Side-chain substitutions in a minibinder against a DUF4136 domain protein

The target is a DUF4136 domain-containing protein from Opitutaceae.

Target sequence: MRLLLLIVSLASLTACSSTDIRRDPATDLNQFKRFYVETRINDNHATDAVIAAELRSLGFEATHGHLTMIPDDIDVLITYDARWTWDFRSYLINLEITAQHPRTLKLIATGNAHHPGITKKEPAKMVRAIFKKFFKQT

Starting minibinder sequence: SKVMREAARMKKKYTRIIARLLREAKRRGSAKKLLMAKRLRRHFRRENADIENNPDLKQAAKNIRILREVADISIRRILQ

Folding the sequences together gives this model.
């Protein structure tokens, strides 16, 4: 009994979060004002809304929706890939966020937050982890 | 399966339409229509790949309907 509980506890400790980023050094995302988060079809978790809300909390103008509603006057196009799993309840285990120039589609930045295993992390915390690195001034 | 045959038909249809939109936008020199077609191509490729790899056929069928609707709206706007 106690050895099994110890093994389960150790397995939980090995499920580490990570956040990796790659960014165009020539482009400072802080210079931009208006962002659009292009949603995935049928996003049952409203991940685009979470991303847009976190951008707004940082002082940016951010809206979200399908590719058909991208405003002409945005500075940055945000796309994402969210991977959810079902164990006990839905958990976000991986989030990739990509920032692109809206007219050329050239990459500005891409970030990946990975939180595998049975430990929970709020989706907003994973978004904040990526954006901390996206908007980090050097 | 019926769902995967429908996904293959959708892929074939919209790949052809998007290719025509890209060629026409380039031929006419329309930067706006070219951008809209490139955005549609990226979106369609991503969402279609997810549909093709989705083991949940009920969800895949729903996603086919949504992707078709979104693509049709975008195509209509590009053609205006």

All structures and binding effects described here are computed predictions, and none has been measured.

The starting design serves as the initial reference, and the first mutant carries N48→H in the binder's second helix. The substitution is predicted to be neutral. Neither asparagine nor histidine makes a steady contact with the target, so N48 stays.

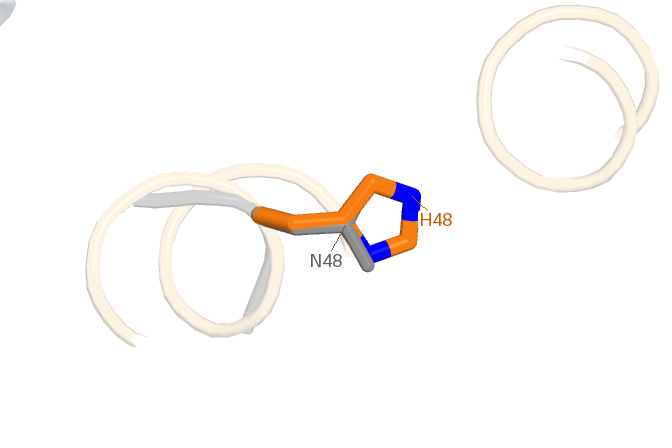
Binder N48→H, with no target residue near enough to draw; close-ups show the old side chain in gray, the new one in orange and target residues in blue. Only one of the repeated predictions is pictured each time, with dashes for its possible hydrogen bonds; the description keeps to bonds found in a majority of the models.

With L40→I, also in the second helix, predicted affinity decreases. The leucine packs against target L67, in a loop, whereas isoleucine only grazes it. Isoleucine branches closer to the backbone, which may fit this space or the helix less well. The reference keeps L40.

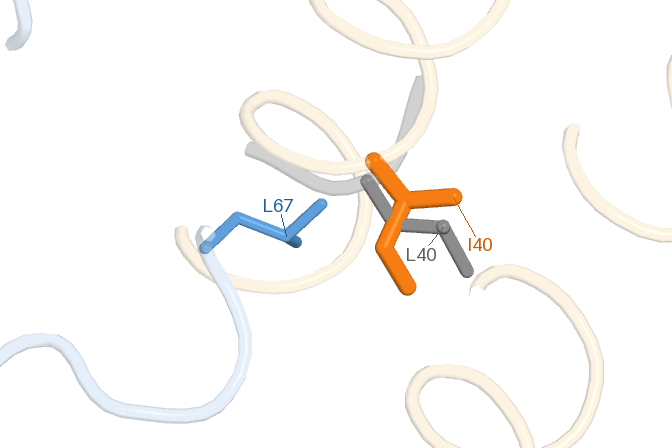
Binder L40→I beside target L67.

The R28→K mutant ranks about level with the reference and is not adopted. This position in the first helix keeps its positive charge, and neither side chain has a lasting contact with the target.

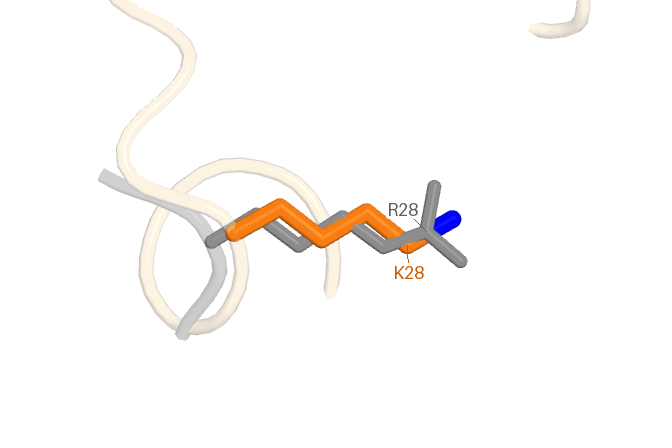
Binder R28→K, with no target residue close enough to show.

L35→P, in the second helix, is predicted to be beneficial. Proline packs against target R103 just as leucine does, while binder R39 trades its contact with target I70 for one with target L77. Proline restricts the backbone and is generally tolerated best near the start of a helix, so it may adjust how this end sits, though the contacts give no clear cause. This mutant becomes the reference.

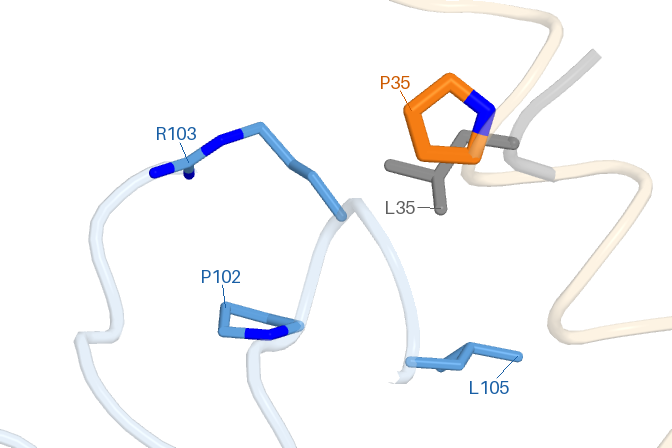
Binder L35→P with target P102, R103 and L105.

When R42 in the second helix is replaced, R42→F, computed binding goes down sharply. The arginine forms a salt bridge with target E38 and a hydrogen bond with target Q100, both on strands. Phenylalanine can supply neither and packs on target L105 instead. Binder R39 and V70 also lose packing, and binder D50 comes near the like-charged target D81. Hydrophobic contact appears to be a poor exchange for the polar bonds, and R42 is retained.

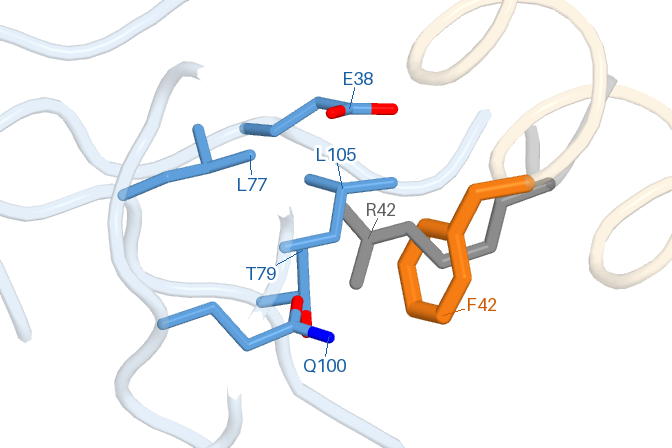
Binder R42→F among target E38, L77, T79, Q100 and L105.

At the same position, R42→H ranks far worse than the reference. Histidine holds no steady contact with the target, and binder R39 again loses target L77. Although polar, histidine is short and mostly uncharged at neutral pH, so it probably cannot stand in for arginine at target E38 and Q100.

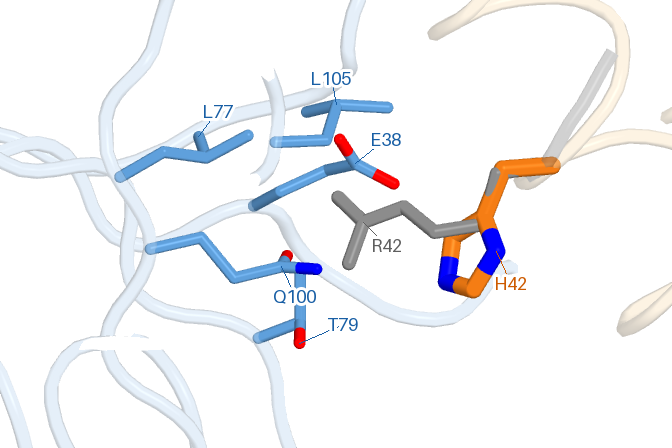
Binder R42→H with target E38, L77, T79, Q100 and L105.

L67→S, in the binder's third helix, is predicted to be deleterious. Both side chains only brush target I41, so the effect seems indirect. Binder H43 loses its hydrogen bond to target E38, and binder E47 stops packing on target R40. New contacts, from binder H43 to target I41 and binder Q59 to target N44, apparently do not compensate. The leucine, which may help hold the binder's helices in register, stays.

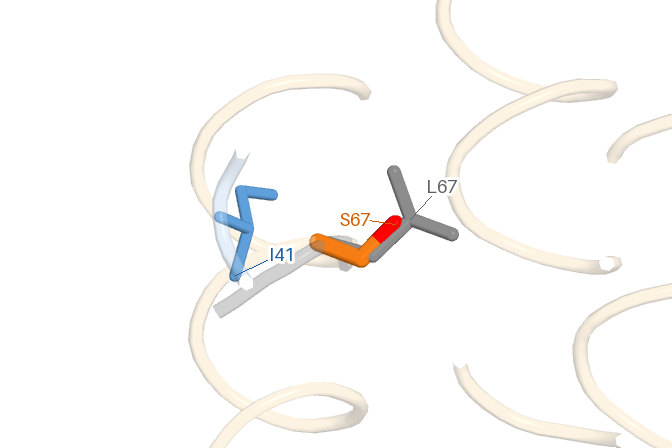
Binder L67→S next to target I41.

Predicted affinity is essentially unchanged by K38→S in the second helix. Lysine and serine alike make only glancing contact with target L105, so neither length nor charge seems important here. The substitution is not carried forward.

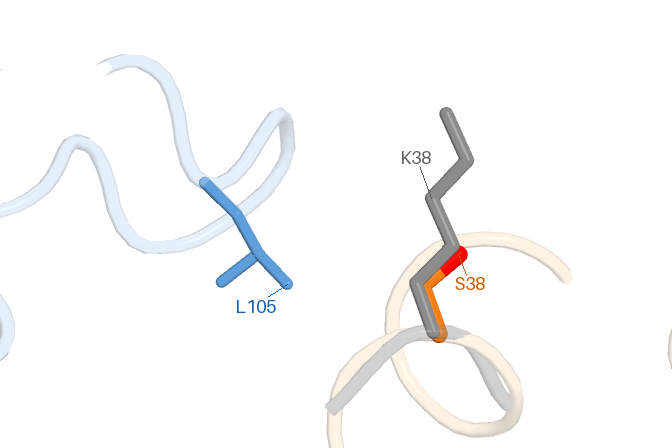
Binder K38→S near target L105.

The charge reversal K32→E, early in the same helix, is predicted to be neutral. Lysine lies at the fringe of target D72, and glutamate at the fringe of target R103. Each has an opposite charge nearby, but neither forms a salt bridge, and the reference is unchanged.

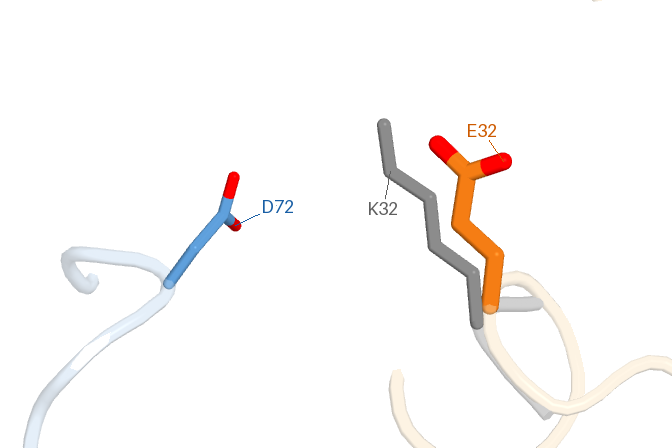
Binder K32→E near target D72.

For L67→E in the binder, computed binding goes down. Glutamate, like leucine, scarcely reaches target I41. Binder H43 loses its bond to target E38, as it does in the serine mutant, and binder V70 comes off target L67. Two polar replacements now point to a supporting role for this hydrophobic side chain, which is kept.

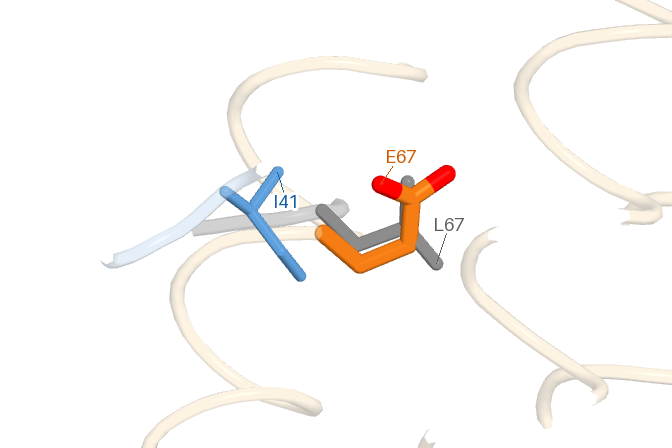
Binder L67→E beside target I41.

The R42→K mutant ranks worse, though by less than the phenylalanine and histidine mutants. Lysine hydrogen-bonds to target T79 and Q100 and packs on target L105, but it lacks the salt bridge to target E38, and binder R39 loses its own packing on target L105. A long, positive side chain seems to recover part of what arginine provides, without matching the reach of its broad guanidinium group. R42 remains.

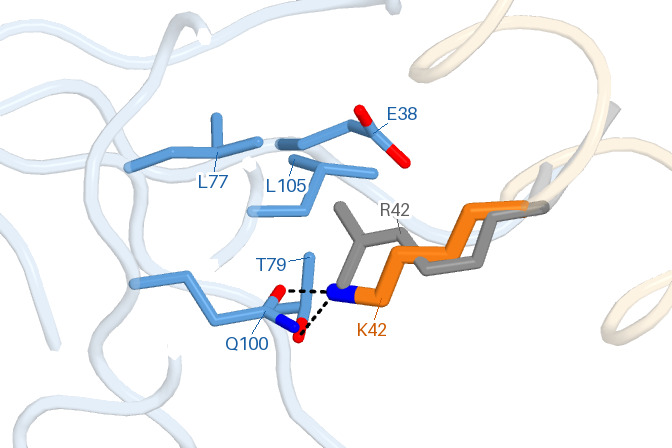
Binder R42→K among target E38, L77, T79, Q100 and L105.

V70→S, in the third helix, leaves computed binding about where it was. Valine packs on target L67, whereas serine makes a hydrogen bond to target H66, and the bond from binder H43 to target E38 disappears. The gain and losses may roughly cancel. The reference keeps valine.

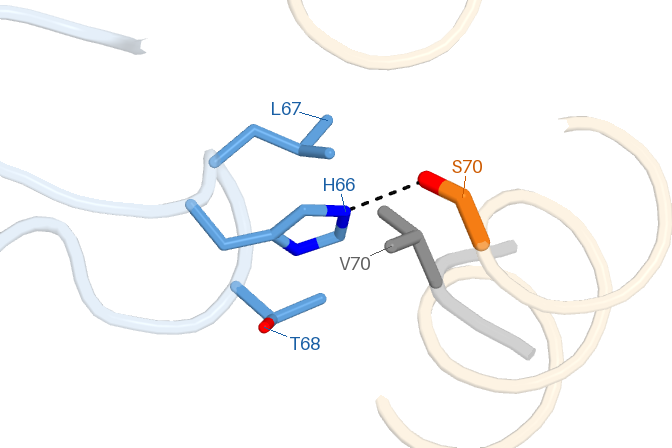
Binder V70→S with target H66, L67 and T68.

One turn along that helix, S74→D is predicted to be strongly deleterious. Serine sits in light contact with target L67 and T68. The mutant yields no reliable bound structure, so its contacts cannot be read. A larger, charged group may be hard to accommodate so close to this loop, and S74 is kept.

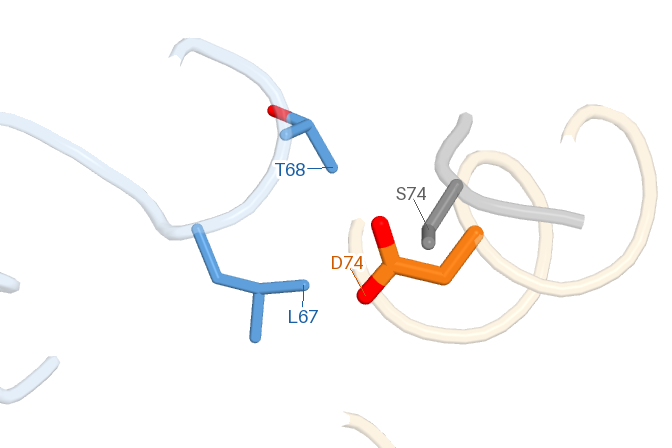
Binder S74→D beside target L67 and T68.

The L40→M mutant ranks about the same as the reference. Methionine only skims target L67, where leucine packs against it. Binder N63 gains a hydrogen bond to target N42, while binder R42 and H43 lose their hydrogen bonds and binder V70 its packing. Isoleucine also loosens the contact with target L67 and ranks worse, so that contact alone cannot explain both results; methionine's flexibility may let it adapt better. Leucine stays.

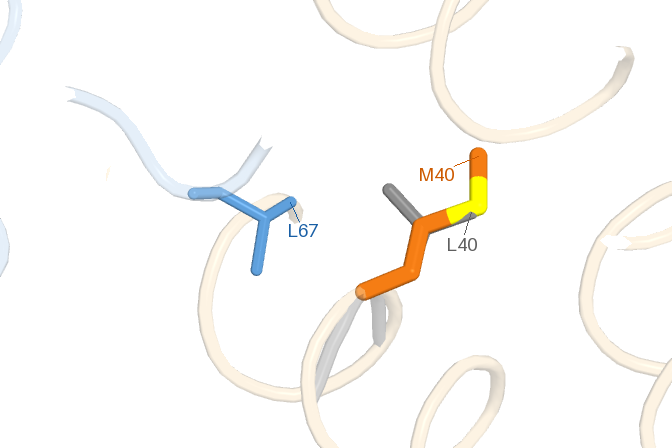
Binder L40→M next to target L67.

With H43→L in the second helix, predicted affinity increases. Histidine hydrogen-bonds to target E38 and packs on target L67, and leucine keeps only the packing. Its neighbors also shift: binder R39 moves from target L77 and L105 to target L67 and I70, binder L40 packs on target T68, and binder P35 leaves target R103. A fully nonpolar side chain probably suits target L67 well enough to outweigh the lost bond. This mutant, carrying both P35 and L43, becomes the reference.

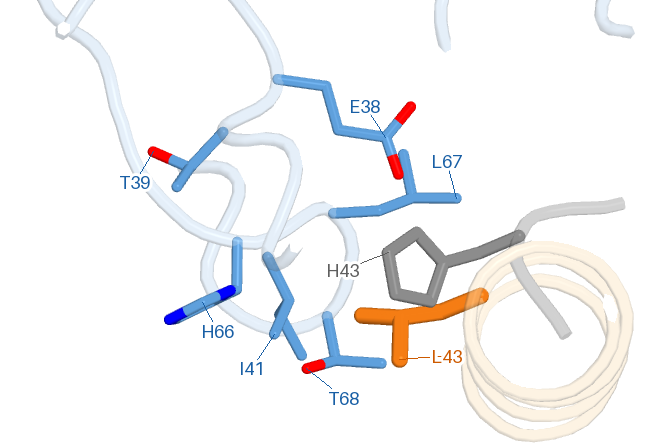
Binder H43→L with target E38, T39, I41, H66, L67 and T68.

K26→I, in the first helix, ranks far worse. Neither residue has a steady target contact, yet the interface rearranges. Binder L40 loses target T68 and binder R42 loses target L67, while binder I73 and R77 engage target T68 and binder P35 returns to target R103. These shifts do not readily explain so large a drop, and an effect on the binder's own fold is only a possibility. K26 is retained.

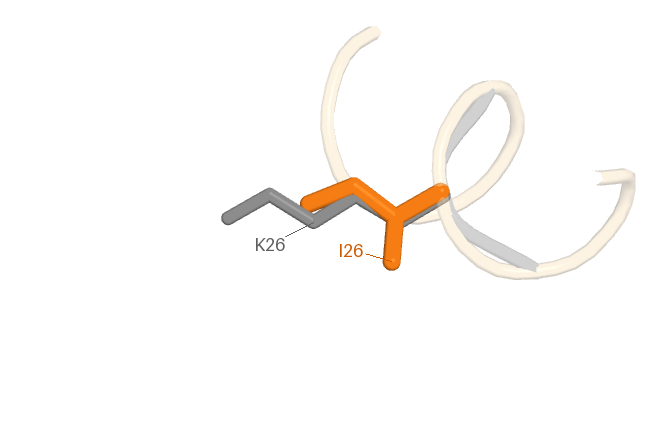
Binder K26→I, with the old binder laid onto the new pose and no target residue near enough to draw.

In the third helix, I66→M is predicted to be neutral. Both side chains pack on target I41, which suggests that this contact needs a hydrophobic partner but allows some freedom of shape. The reference keeps isoleucine.

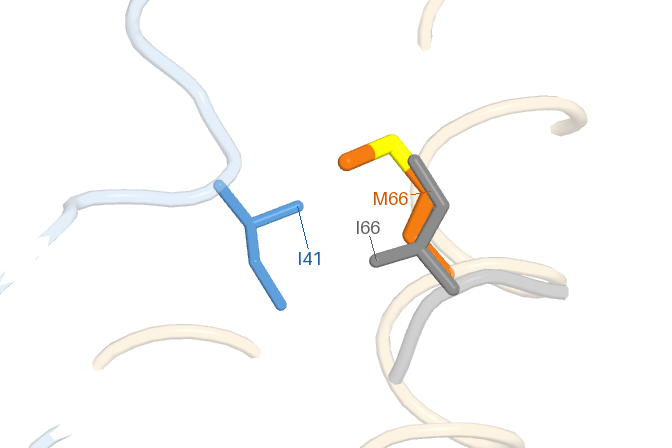
Binder I66→M against target I41.

Computed binding goes down steeply with L40→S. In the current reference the leucine packs on target T68, and with serine no dependable pose is obtained. Taken with the isoleucine and methionine mutants, this suggests that the position needs hydrophobic bulk, preferably without a branch next to the backbone. L40 stays.

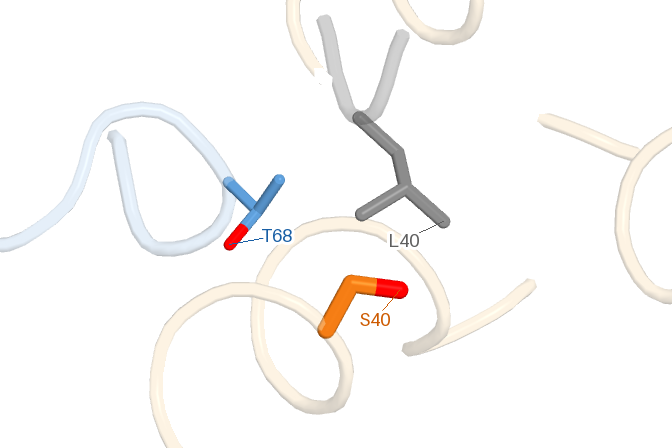
Binder L40→S near target T68, with the mutant laid onto the reference pose.

Shortening an acidic side chain in the second helix, E47→D, lowers predicted affinity. Glutamate forms a salt bridge with target R40, packs on target R40 and I41, and hydrogen-bonds to the backbone of target I41. Aspartate keeps the salt bridge and the packing on I41, and it avoids the nearby negative charge of target E38. However, it loses the backbone bond and the packing on R40, probably because it is one methylene group shorter. E47 is kept.

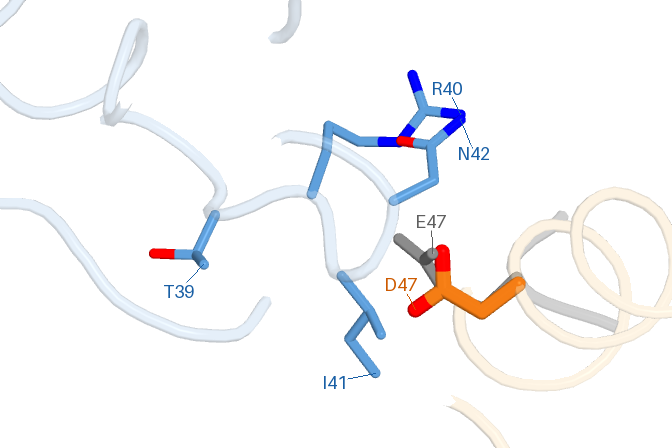
Binder E47→D with target T39, R40, I41 and N42.

The best design overall is the starting binder with L35→P and H43→L. It ranks far better than the start, and its interface is predicted with confidence.

Final minibinder sequence: SKVMREAARMKKKYTRIIARLLREAKRRGSAKKLPMAKRLRRLFRRENADIENNPDLKQAAKNIRILREVADISIRRILQ

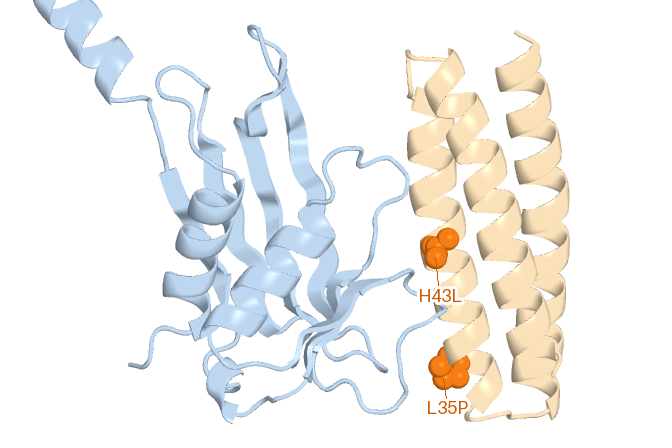
The final complex, with the target in pale blue, the binder in pale orange and the side chains that differ from the start as orange spheres.

For this target, the predictions favor a binder whose second and third helices cover two loops, one around target I41 and the other around target L67. At the L67 loop they favor nonpolar side chains: leucine at binder position 43, and leucine or methionine at position 40. Binder R39, V70, I73 and R77 add packing along this loop, and a small serine at binder position 74 hydrogen-bonds to target T68. Target I41 is covered by binder N63, I66 and L67, with methionine an acceptable alternative at position 66.

Among polar residues, the predictions favor arginine at binder position 42 and glutamate at position 47. In the final model, binder R42 bonds to target Q100 and packs on target L67 and L105, while binder R46 supplies the salt bridge to target E38. Binder E47 and D50 pair with target R40, and binder N54, N63 and Q59 hydrogen-bond to target N42 or N44, although of these only E47 is tested by substitution. Proline is preferred to leucine at binder position 35, even without a steady target contact in the final model.

The predictions disfavor phenylalanine, histidine or lysine in place of binder R42, a shorter acid at position 47, serine or isoleucine at position 40, polar residues at position 67 and aspartate at position 74. Binder positions 28, 32, 38, 48 and 70 tolerate the substitutions tried, but K26→I shows that a residue away from the interface can still matter greatly to predicted binding.